Student: The target is an HTH tetR-type domain-containing protein from Actinomycetes.

Target sequence: MLCGMGNREDLLAGAKRCLIERGWARTTVRDIASAAGVSHAAIGYHFGSKDALLTQALVQAVDELGDELASRAPADKPEERWQALIDSFTTHRALWVAQLEAAVQAQRSPEVRAHLAEGQRQGREGLGGSVPLALLTGLMLQWLVDPEHAPSGADVTHELRSLGNGI

Starting binder: SEEAEERALRKAREELRRMAKEIREMAENGADPDEVFEEFRRRRRKFRKNNANNPYAHDLYFYGGAALLVYLALLFYQ

Here is the predicted structure of the unmutated complex.
């Protein structure tokens, strides 16, 4: 017999911890259940699979980051808002690495691919097209590989203005 | 049933898409970023409430309401 809504939130919290501490590939159903303090059968009941749970935990963590960025203080300048996003590549590195791991898992799991593809379609159709998502991904990769030389918020702001003037 | 599941998922997906489009339109029209985020949070709460007891919708919840995507849209449209 499965428990109610409390177990669902516990599973999401446990899955977020597992993503940060172990990464996607090394996280098992048992790891999540142990971290959440619930039966592993609850994963099937509430989420259907480990991969669905990990995907939702990842998106919830990204959603929480977005709320955090928006609430810290409205920056007066666009470059400061860009810099806050870019700083998150370091302060939330494990989250962003998990985003990359999810994309790799999509190559081997039709279930993960379906979840990620649906999210991308919703983002493209509702939130500004493919360019904002591509830029976020590209900036993230530059920071994860070479943080010492990756662009700052000021660099990004100046470069976007230059592109707009050169079009 | 499988047919009922698919219909419920389609309805939730359409709700998320509509929310995302309307939030994007606010940003495109130059609404204050704090107002855009407040409206997004209100709609996210409403979606969660409307779908709290819908087992078919929770798998789709994660992408249509991501605050980071709203933050990103504001970077480009403000």
């Amino acid at each position: 017999m499965l428990c109610g809504m409390g177990n669902r939130e516990d599973l999401l919290a446990g899955a977020k911890r597992c993503l940060i501490e172990r990464g996607w590939a090394r996280t098992t159903v048992r790891d999540i259940a142990s971290a959440a303090g619930v039966s592993h059968a609850a994963i099937g009941y509430h989420f259907g699979s480990k991969d669905a749970l990990l995907t939702q935990a990842l998106v919830q963590a990204v959603d929480e980051l977005g709320d955090e960025l928006a609430s810290r203080a409205p920056a007066d300048k666009p470059e400061e808002r860009w810099q806050a996003l870019i700083d998150s590549f370091t302060t939330h590195r494990a989250l962003w690495v998990a985003q990359l791991e999810a994309a790799v898992q999509a190559q081997r799991s039709p279930e993960v691919r379906a979840h990620l593809a649906e999210g991308q379609r919703q983002g493209r159709e509702g939130l500004g097209g493919s360019v904002p998502l591509a830029l976020l991904t590209g900036l993230m990769l530059q920071w994860l590989v070479d943080p010492e030389h990756a662009p700052s918020g000021a660099d990004v702001t100046h470069e976007l203005r230059s592109l707009g003037n050169g079009i | 049933s499988e047919e009922a599941e698919e219909r419920a998922l389609r309805k939730a997906r359409e709700e998320l898409r509509r929310m995302a489009k309307e939030i994007r339109e606010m940003a495109e029209n130059g609404a204050d970023p704090d107002e855009v985020f407040e409206e997004f949070r209100r709609r996210r709460r409403k979606f969660r409430k409307n779908n709290a007891n819908n087992p078919y919708a929770h798998d789709l919840y994660f992408y249509g309401g991501a605050a980071l995507l709203v933050y990103l849209a504001l970077l480009f449209y403000q």

Tutor: Every structure and every effect on binding here is a computed prediction, not a measurement.

Student: Suppose the binder carries R17L+R24E+A66E. Is it predicted to become a poorer binder?

Tutor: Yes, a far poorer one, with no reliable pose. In the starting design, R17 forms a salt bridge with target E125, and R24 hydrogen-bonds to the backbone of target G126. Both positive charges disappear, while E66 puts an acid near target D63. Any of these could hurt, so the starting design remains the parent, the design we build on.

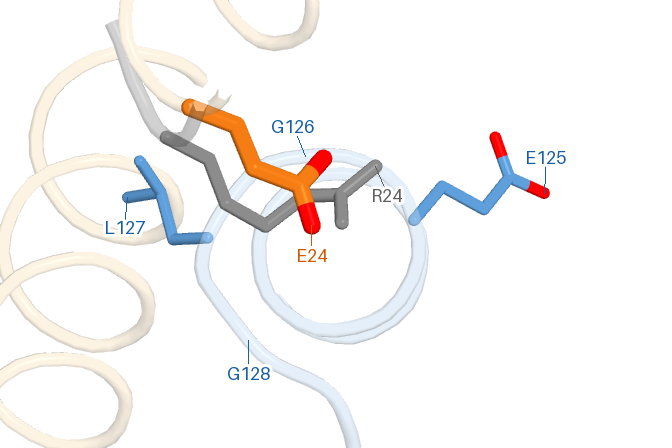
R24E on the parent's pose near target E125 through G128, with the old side chain gray, the new one orange and target residues blue. Dashes in these pictures mark polar contacts in a single prediction; the text goes by what most predictions agree on, which may be fewer bonds.

Student: If Y77R is made, would you expect a stronger or weaker binder?

Tutor: Weaker, by prediction, and its placement becomes uncertain. Y77, on the binder's fourth helix, only grazes target L127 and G128. An aromatic ring may suit that leucine better than a charge does, but such light contact explains little.

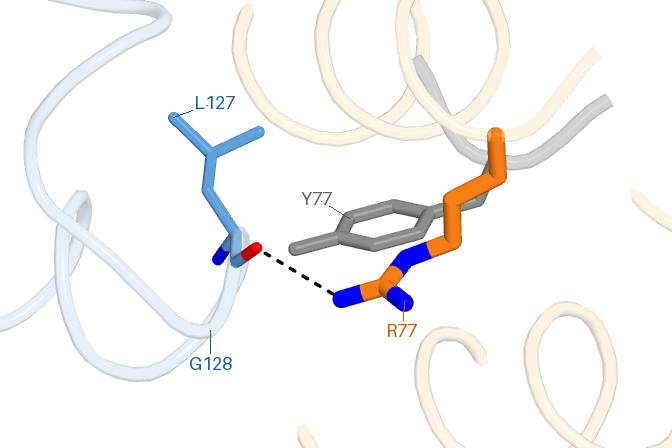
Y77R beside target L127 and G128.

Student: Does L75F leave predicted binding unchanged?

Tutor: No, it drops sharply, and no dependable pose emerges. L75, on the same helix, rests against target R81 and W82. Phenylalanine is also hydrophobic, so the likely trouble is fitting its larger, rigid ring into that space.

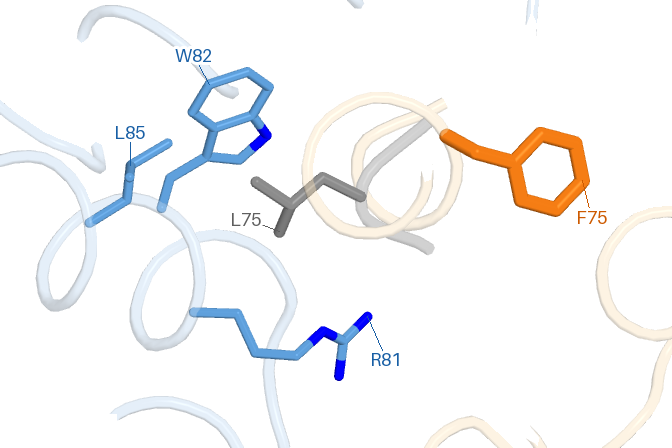
L75F on the parent's pose, with target R81, W82 and L85.

Student: Which direction does the computed affinity move with A67S?

Tutor: Upward. A67, early in the fourth helix, lies against target D63, G66 and D67, with a backbone hydrogen bond to D63. Serine keeps all that and adds hydrogen bonds to both aspartates. A small hydroxyl seems well suited to this acidic patch. This variant becomes the parent.

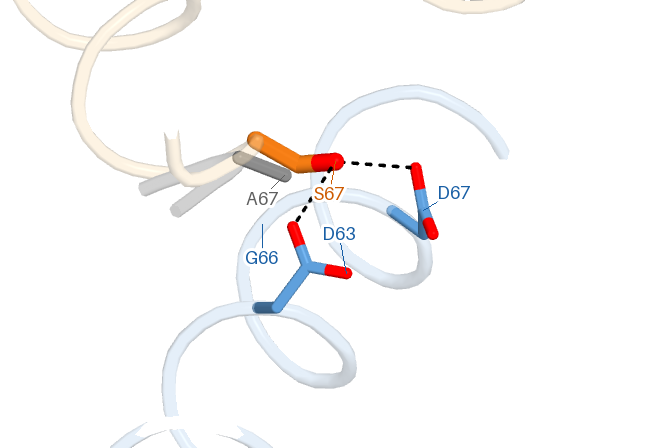
A67S with target D63, G66 and D67.

Student: Would R13L+F62L+L69I be expected to bind weaker than the parent, or stronger?

Tutor: Stronger, most likely. In the first helix, L13 trades a salt bridge with target E118 for packing against it. In the third, L62 gives up phenylalanine's contacts with target V59 and Q60. In the fourth, I69 still meets target G123 and L127 and adds G126. Binder R24 also gains a salt bridge with target E125. No single replacement can be credited, and all three carry forward.

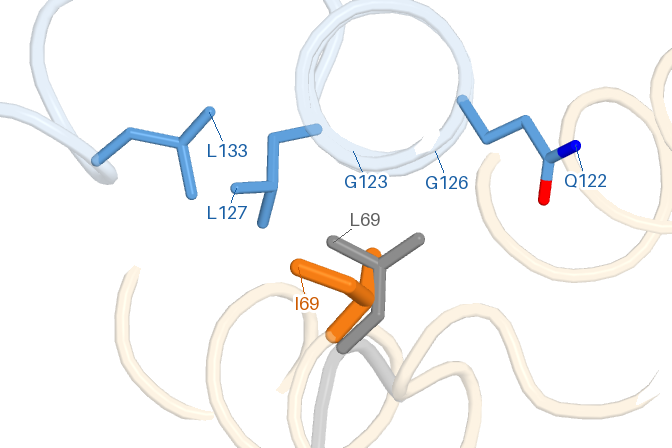
L69I among target Q122, G123, G126, L127 and L133.

Student: Suppose G65Y is present. Does the prediction show a poorer binder?

Tutor: Yes, much poorer, with no credible pose. G65 sits in the short loop before the binder's fourth helix, just brushing target V59, V62 and D63. Tyrosine may be too bulky there, or the turn may need glycine's backbone freedom.

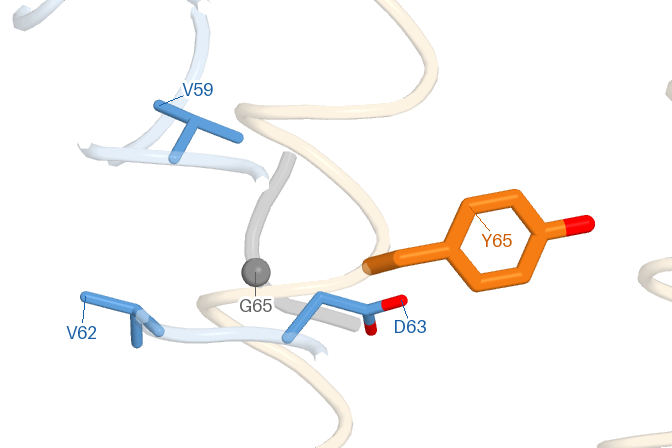
G65Y on the parent's pose, near target V59, V62 and D63.

Student: With R44I, would you call the modelled binder stronger or weaker?

Tutor: Far weaker, and it has no settled position. R44 reaches from the binder's second helix to form salt bridges with target D63 and D67. Isoleucine can make neither, which probably leaves those acids short of a partner.

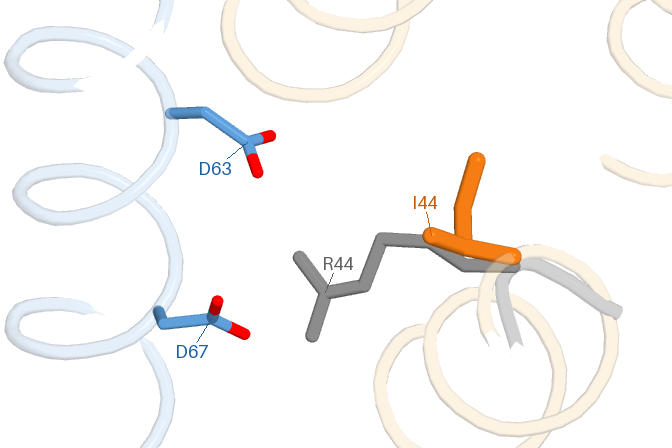
R44I on the parent's pose, facing target D63 and D67.

Student: Does R44K leave computed binding unchanged?

Tutor: Yes, essentially. Lysine keeps the salt bridge to target D63 but loses the one to D67, and a few hydrogen bonds go too, including binder S67's to target D67. Set beside isoleucine, this suggests that positive charge matters more than having both bridges. The parent keeps R44.

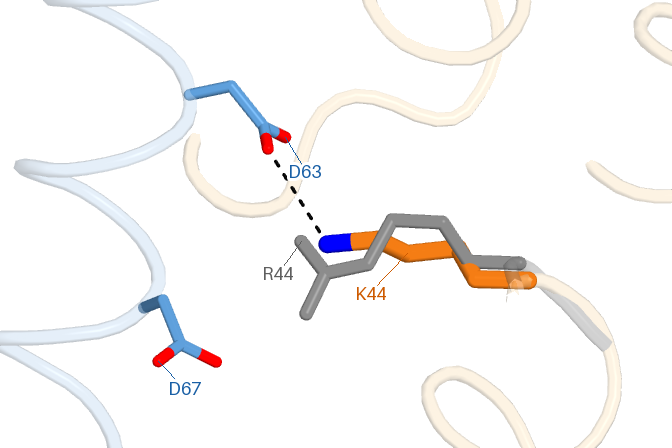
R44K with target D63 and D67.

Student: Which way does predicted affinity go with A66V?

Tutor: Downward. At the start of the binder's fourth helix, valine preserves alanine's backbone hydrogen bond to target D63. Elsewhere some contacts form, but binder S67 loses its hydrogen bond to target D67 and binder R24 its salt bridge to target E125. The larger side chain may nudge the binder out of position.

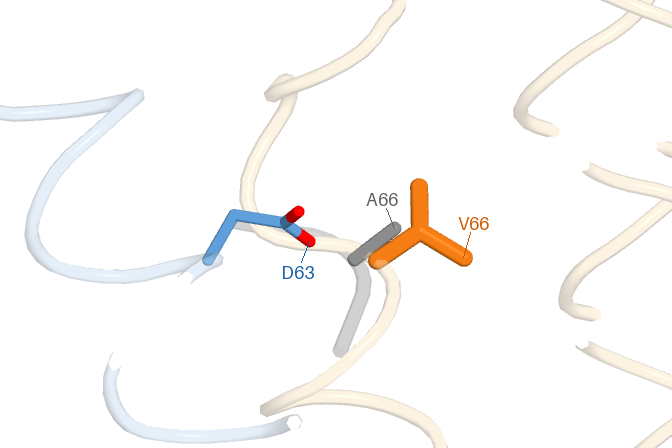
A66V beside target D63.

Student: Is G64S predicted to bind weaker than the parent, or stronger?

Tutor: Stronger, most likely. G64, ending the binder's third helix, skims target V59, G119 and Q122, and serine makes no consistent target contact. However, binder L62 now nestles against target Q56, V59 and H115. The benefit may be indirect, with serine steadying the local backbone. This is the new parent.

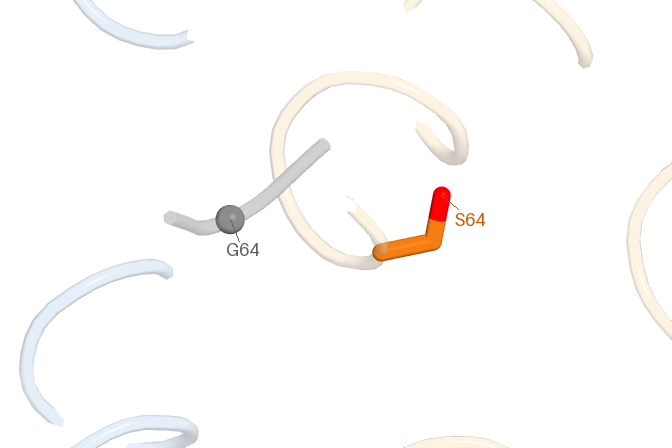
G64S, with the old binder laid onto the new pose and no target residue close enough to draw.

Student: Suppose G65Y is added now that S64 is in place. Would you expect a poorer binder?

Tutor: Yes, the prediction is again far poorer, without a trustworthy pose. The loop glycine still lies at the edge of target V59 and D63. Its new neighbor evidently does not make tyrosine any easier to accommodate.

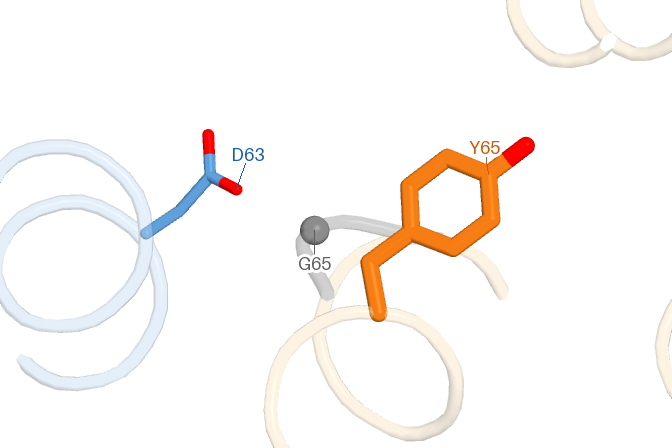
G65Y on the parent's pose, near target D63.

Student: If D34R is made, is the predicted result a stronger or weaker binder?

Tutor: Weaker. D34, early in the binder's second helix, hardly reaches target A75, and arginine finds no lasting partner. Farther off, binder D59 gains a salt bridge with target R8, while binder H58 loses hold of R8 and binder L62 leaves target Q56. The local contacts don't explain the decline.

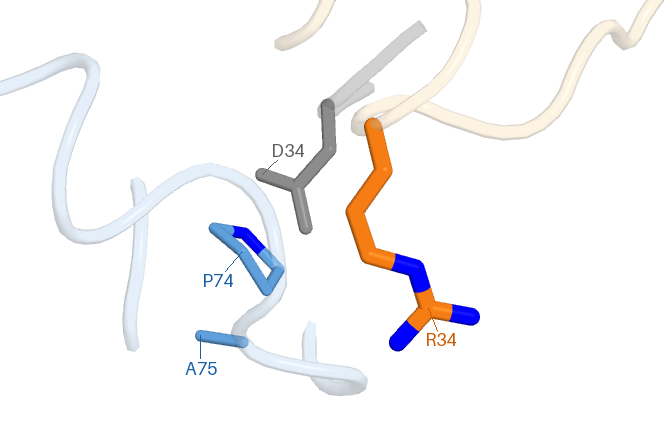
D34R near target P74 and A75.

Student: Does Y63N+I69M+F76K leave modelled binding where it is?

Tutor: No, it falls steeply, with no convincing pose. In the parent, Y63 hydrogen-bonds to target H115 and leans on E118, I69 covers target G123, G126 and L127, and F76 sits against target W82, P132 and L135. Asparagine shortens the reach, methionine changes the shape, and lysine brings charge to a hydrophobic patch. Each is a plausible cause, but none is isolated.

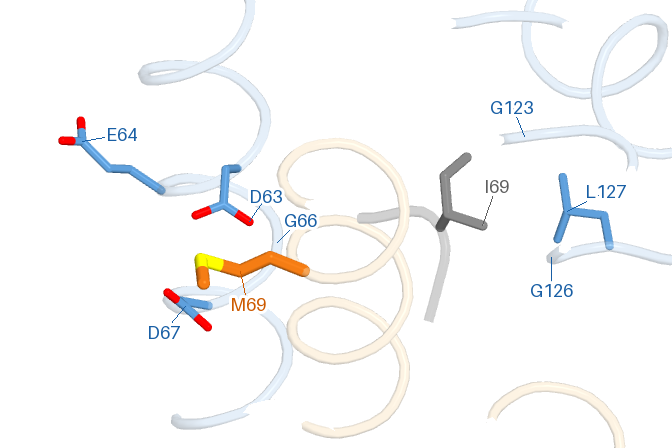
I69M on the parent's pose, with target D63, D67, G123, G126 and L127 among the residues drawn.

Student: Where does the computed affinity move with K21R?

Tutor: Nowhere; it stays about level. K21, on the binder's first helix, only just reaches target E125, whereas arginine forms a salt bridge with it. An exposed ion pair competes with water and may add little. The parent keeps K21.

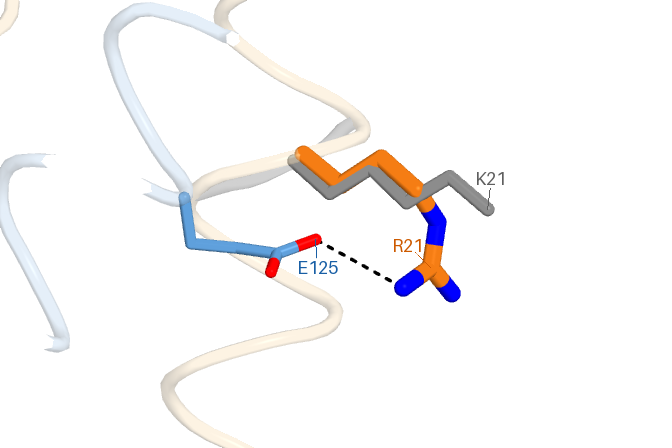
K21R beside target E125.

Student: Would the L75A variant be modelled as weaker than the parent, or stronger?

Tutor: Much weaker. Binder L75 contacts target R81, W82 and L85; alanine retains only W82, adding a backbone hydrogen bond to it. The binder shifts, and its L13, A20 and H58 lose contacts with target E118, E125 and R8, respectively. Since phenylalanine also fares badly, this site seems to need about leucine's size and shape.

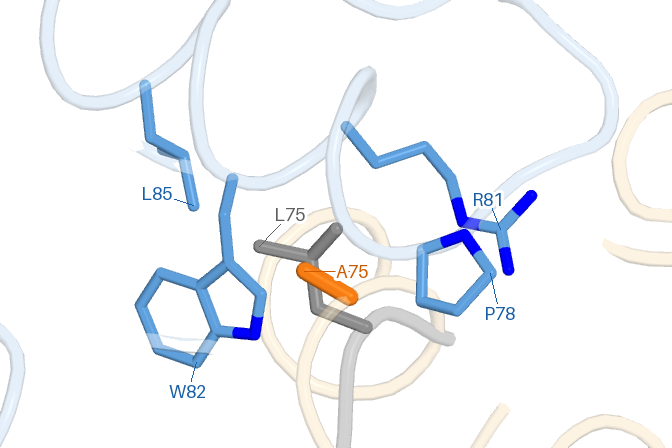
L75A with target P78, R81, W82 and L85.

Student: Suppose the binder has L13I+L72P+Q78N. Is it poorer in the prediction?

Tutor: Yes, far poorer, and it cannot be placed reliably. In the parent, L13 touches target E118, L72 touches target L127, and terminal Q78 grazes target P78 and R81. Proline lacks the backbone NH a helix relies on, so it is the natural suspect in the middle of the fourth helix, though the other replacements may contribute.

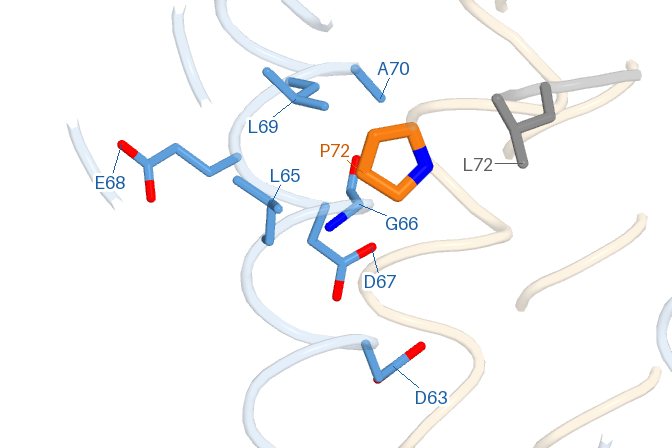
L72P on the parent's pose, with target D63 and L65 through A70.

Student: If A66L is made, would you expect a stronger or weaker binder?

Tutor: Weaker, in the prediction. The backbone hydrogen bond to target D63 survives, and binder F37 and R41 pick up contacts with target D67 and S71. But binder A20, P33 and L62 lose target E125, A75 and Q56, respectively. As with valine, extra bulk seems to disturb the wider fit without adding a contact of its own.

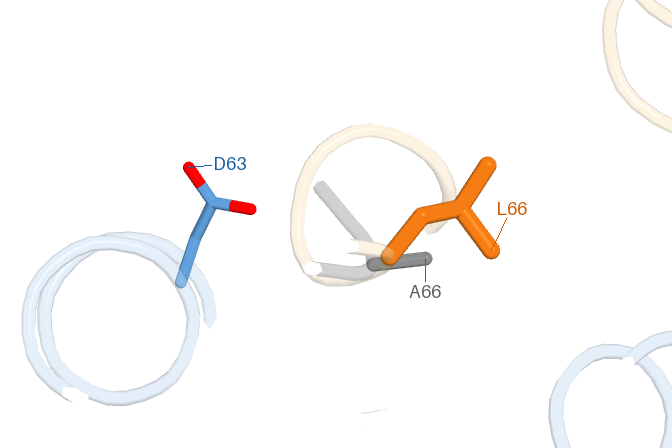
A66L beside target D63.

Student: Which design comes out best overall?

Tutor: The current parent, carrying R13L+F62L+G64S+A67S+L69I. It is predicted to bind far better than the starting design, and its modelled interface is well defined.

Final binder: SEEAEERALRKALEELRRMAKEIREMAENGADPDEVFEEFRRRRRKFRKNNANNPYAHDLYLYSGASLIVYLALLFYQ

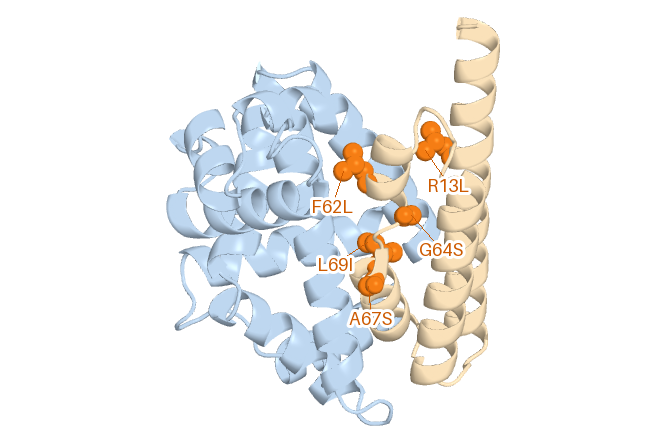
The final complex, with the target pale blue, the binder pale orange and side chains that differ from the start as orange spheres.

Student: So what does this target want from a binder?

Tutor: The predictions favor a closely fitted, largely hydrophobic fourth helix. Binder L68 meets target V62 and W96, I69 and L72 meet target L127, Y71 meets target L69, A70 and R81, and F76 meets target W82, P132 and L135. The clearest shape preference is for leucine at binder position 75, and tyrosine does better than arginine at 77.

For target D63 and D67, they favor a positive charge at binder position 44, either arginine or lysine, and a small hydroxyl at 67, with binder R41 supplying another salt bridge. The nearby turn does best with S64, G65 and A66. Around this core, binder R17 and R24 engage the target stretch from E118 to G128, binder L62 and Y63 meet target H115, and binder H58 meets target R8, although none of these is changed on its own.

The predictions argue against bulk at binder positions 65 and 66, losing the charge at 44, resizing 75, and arginine at 34. Proline within the fourth helix, lysine at 76 and stripping the first helix's R17 and R24 also look risky, though that evidence comes only from combined replacements.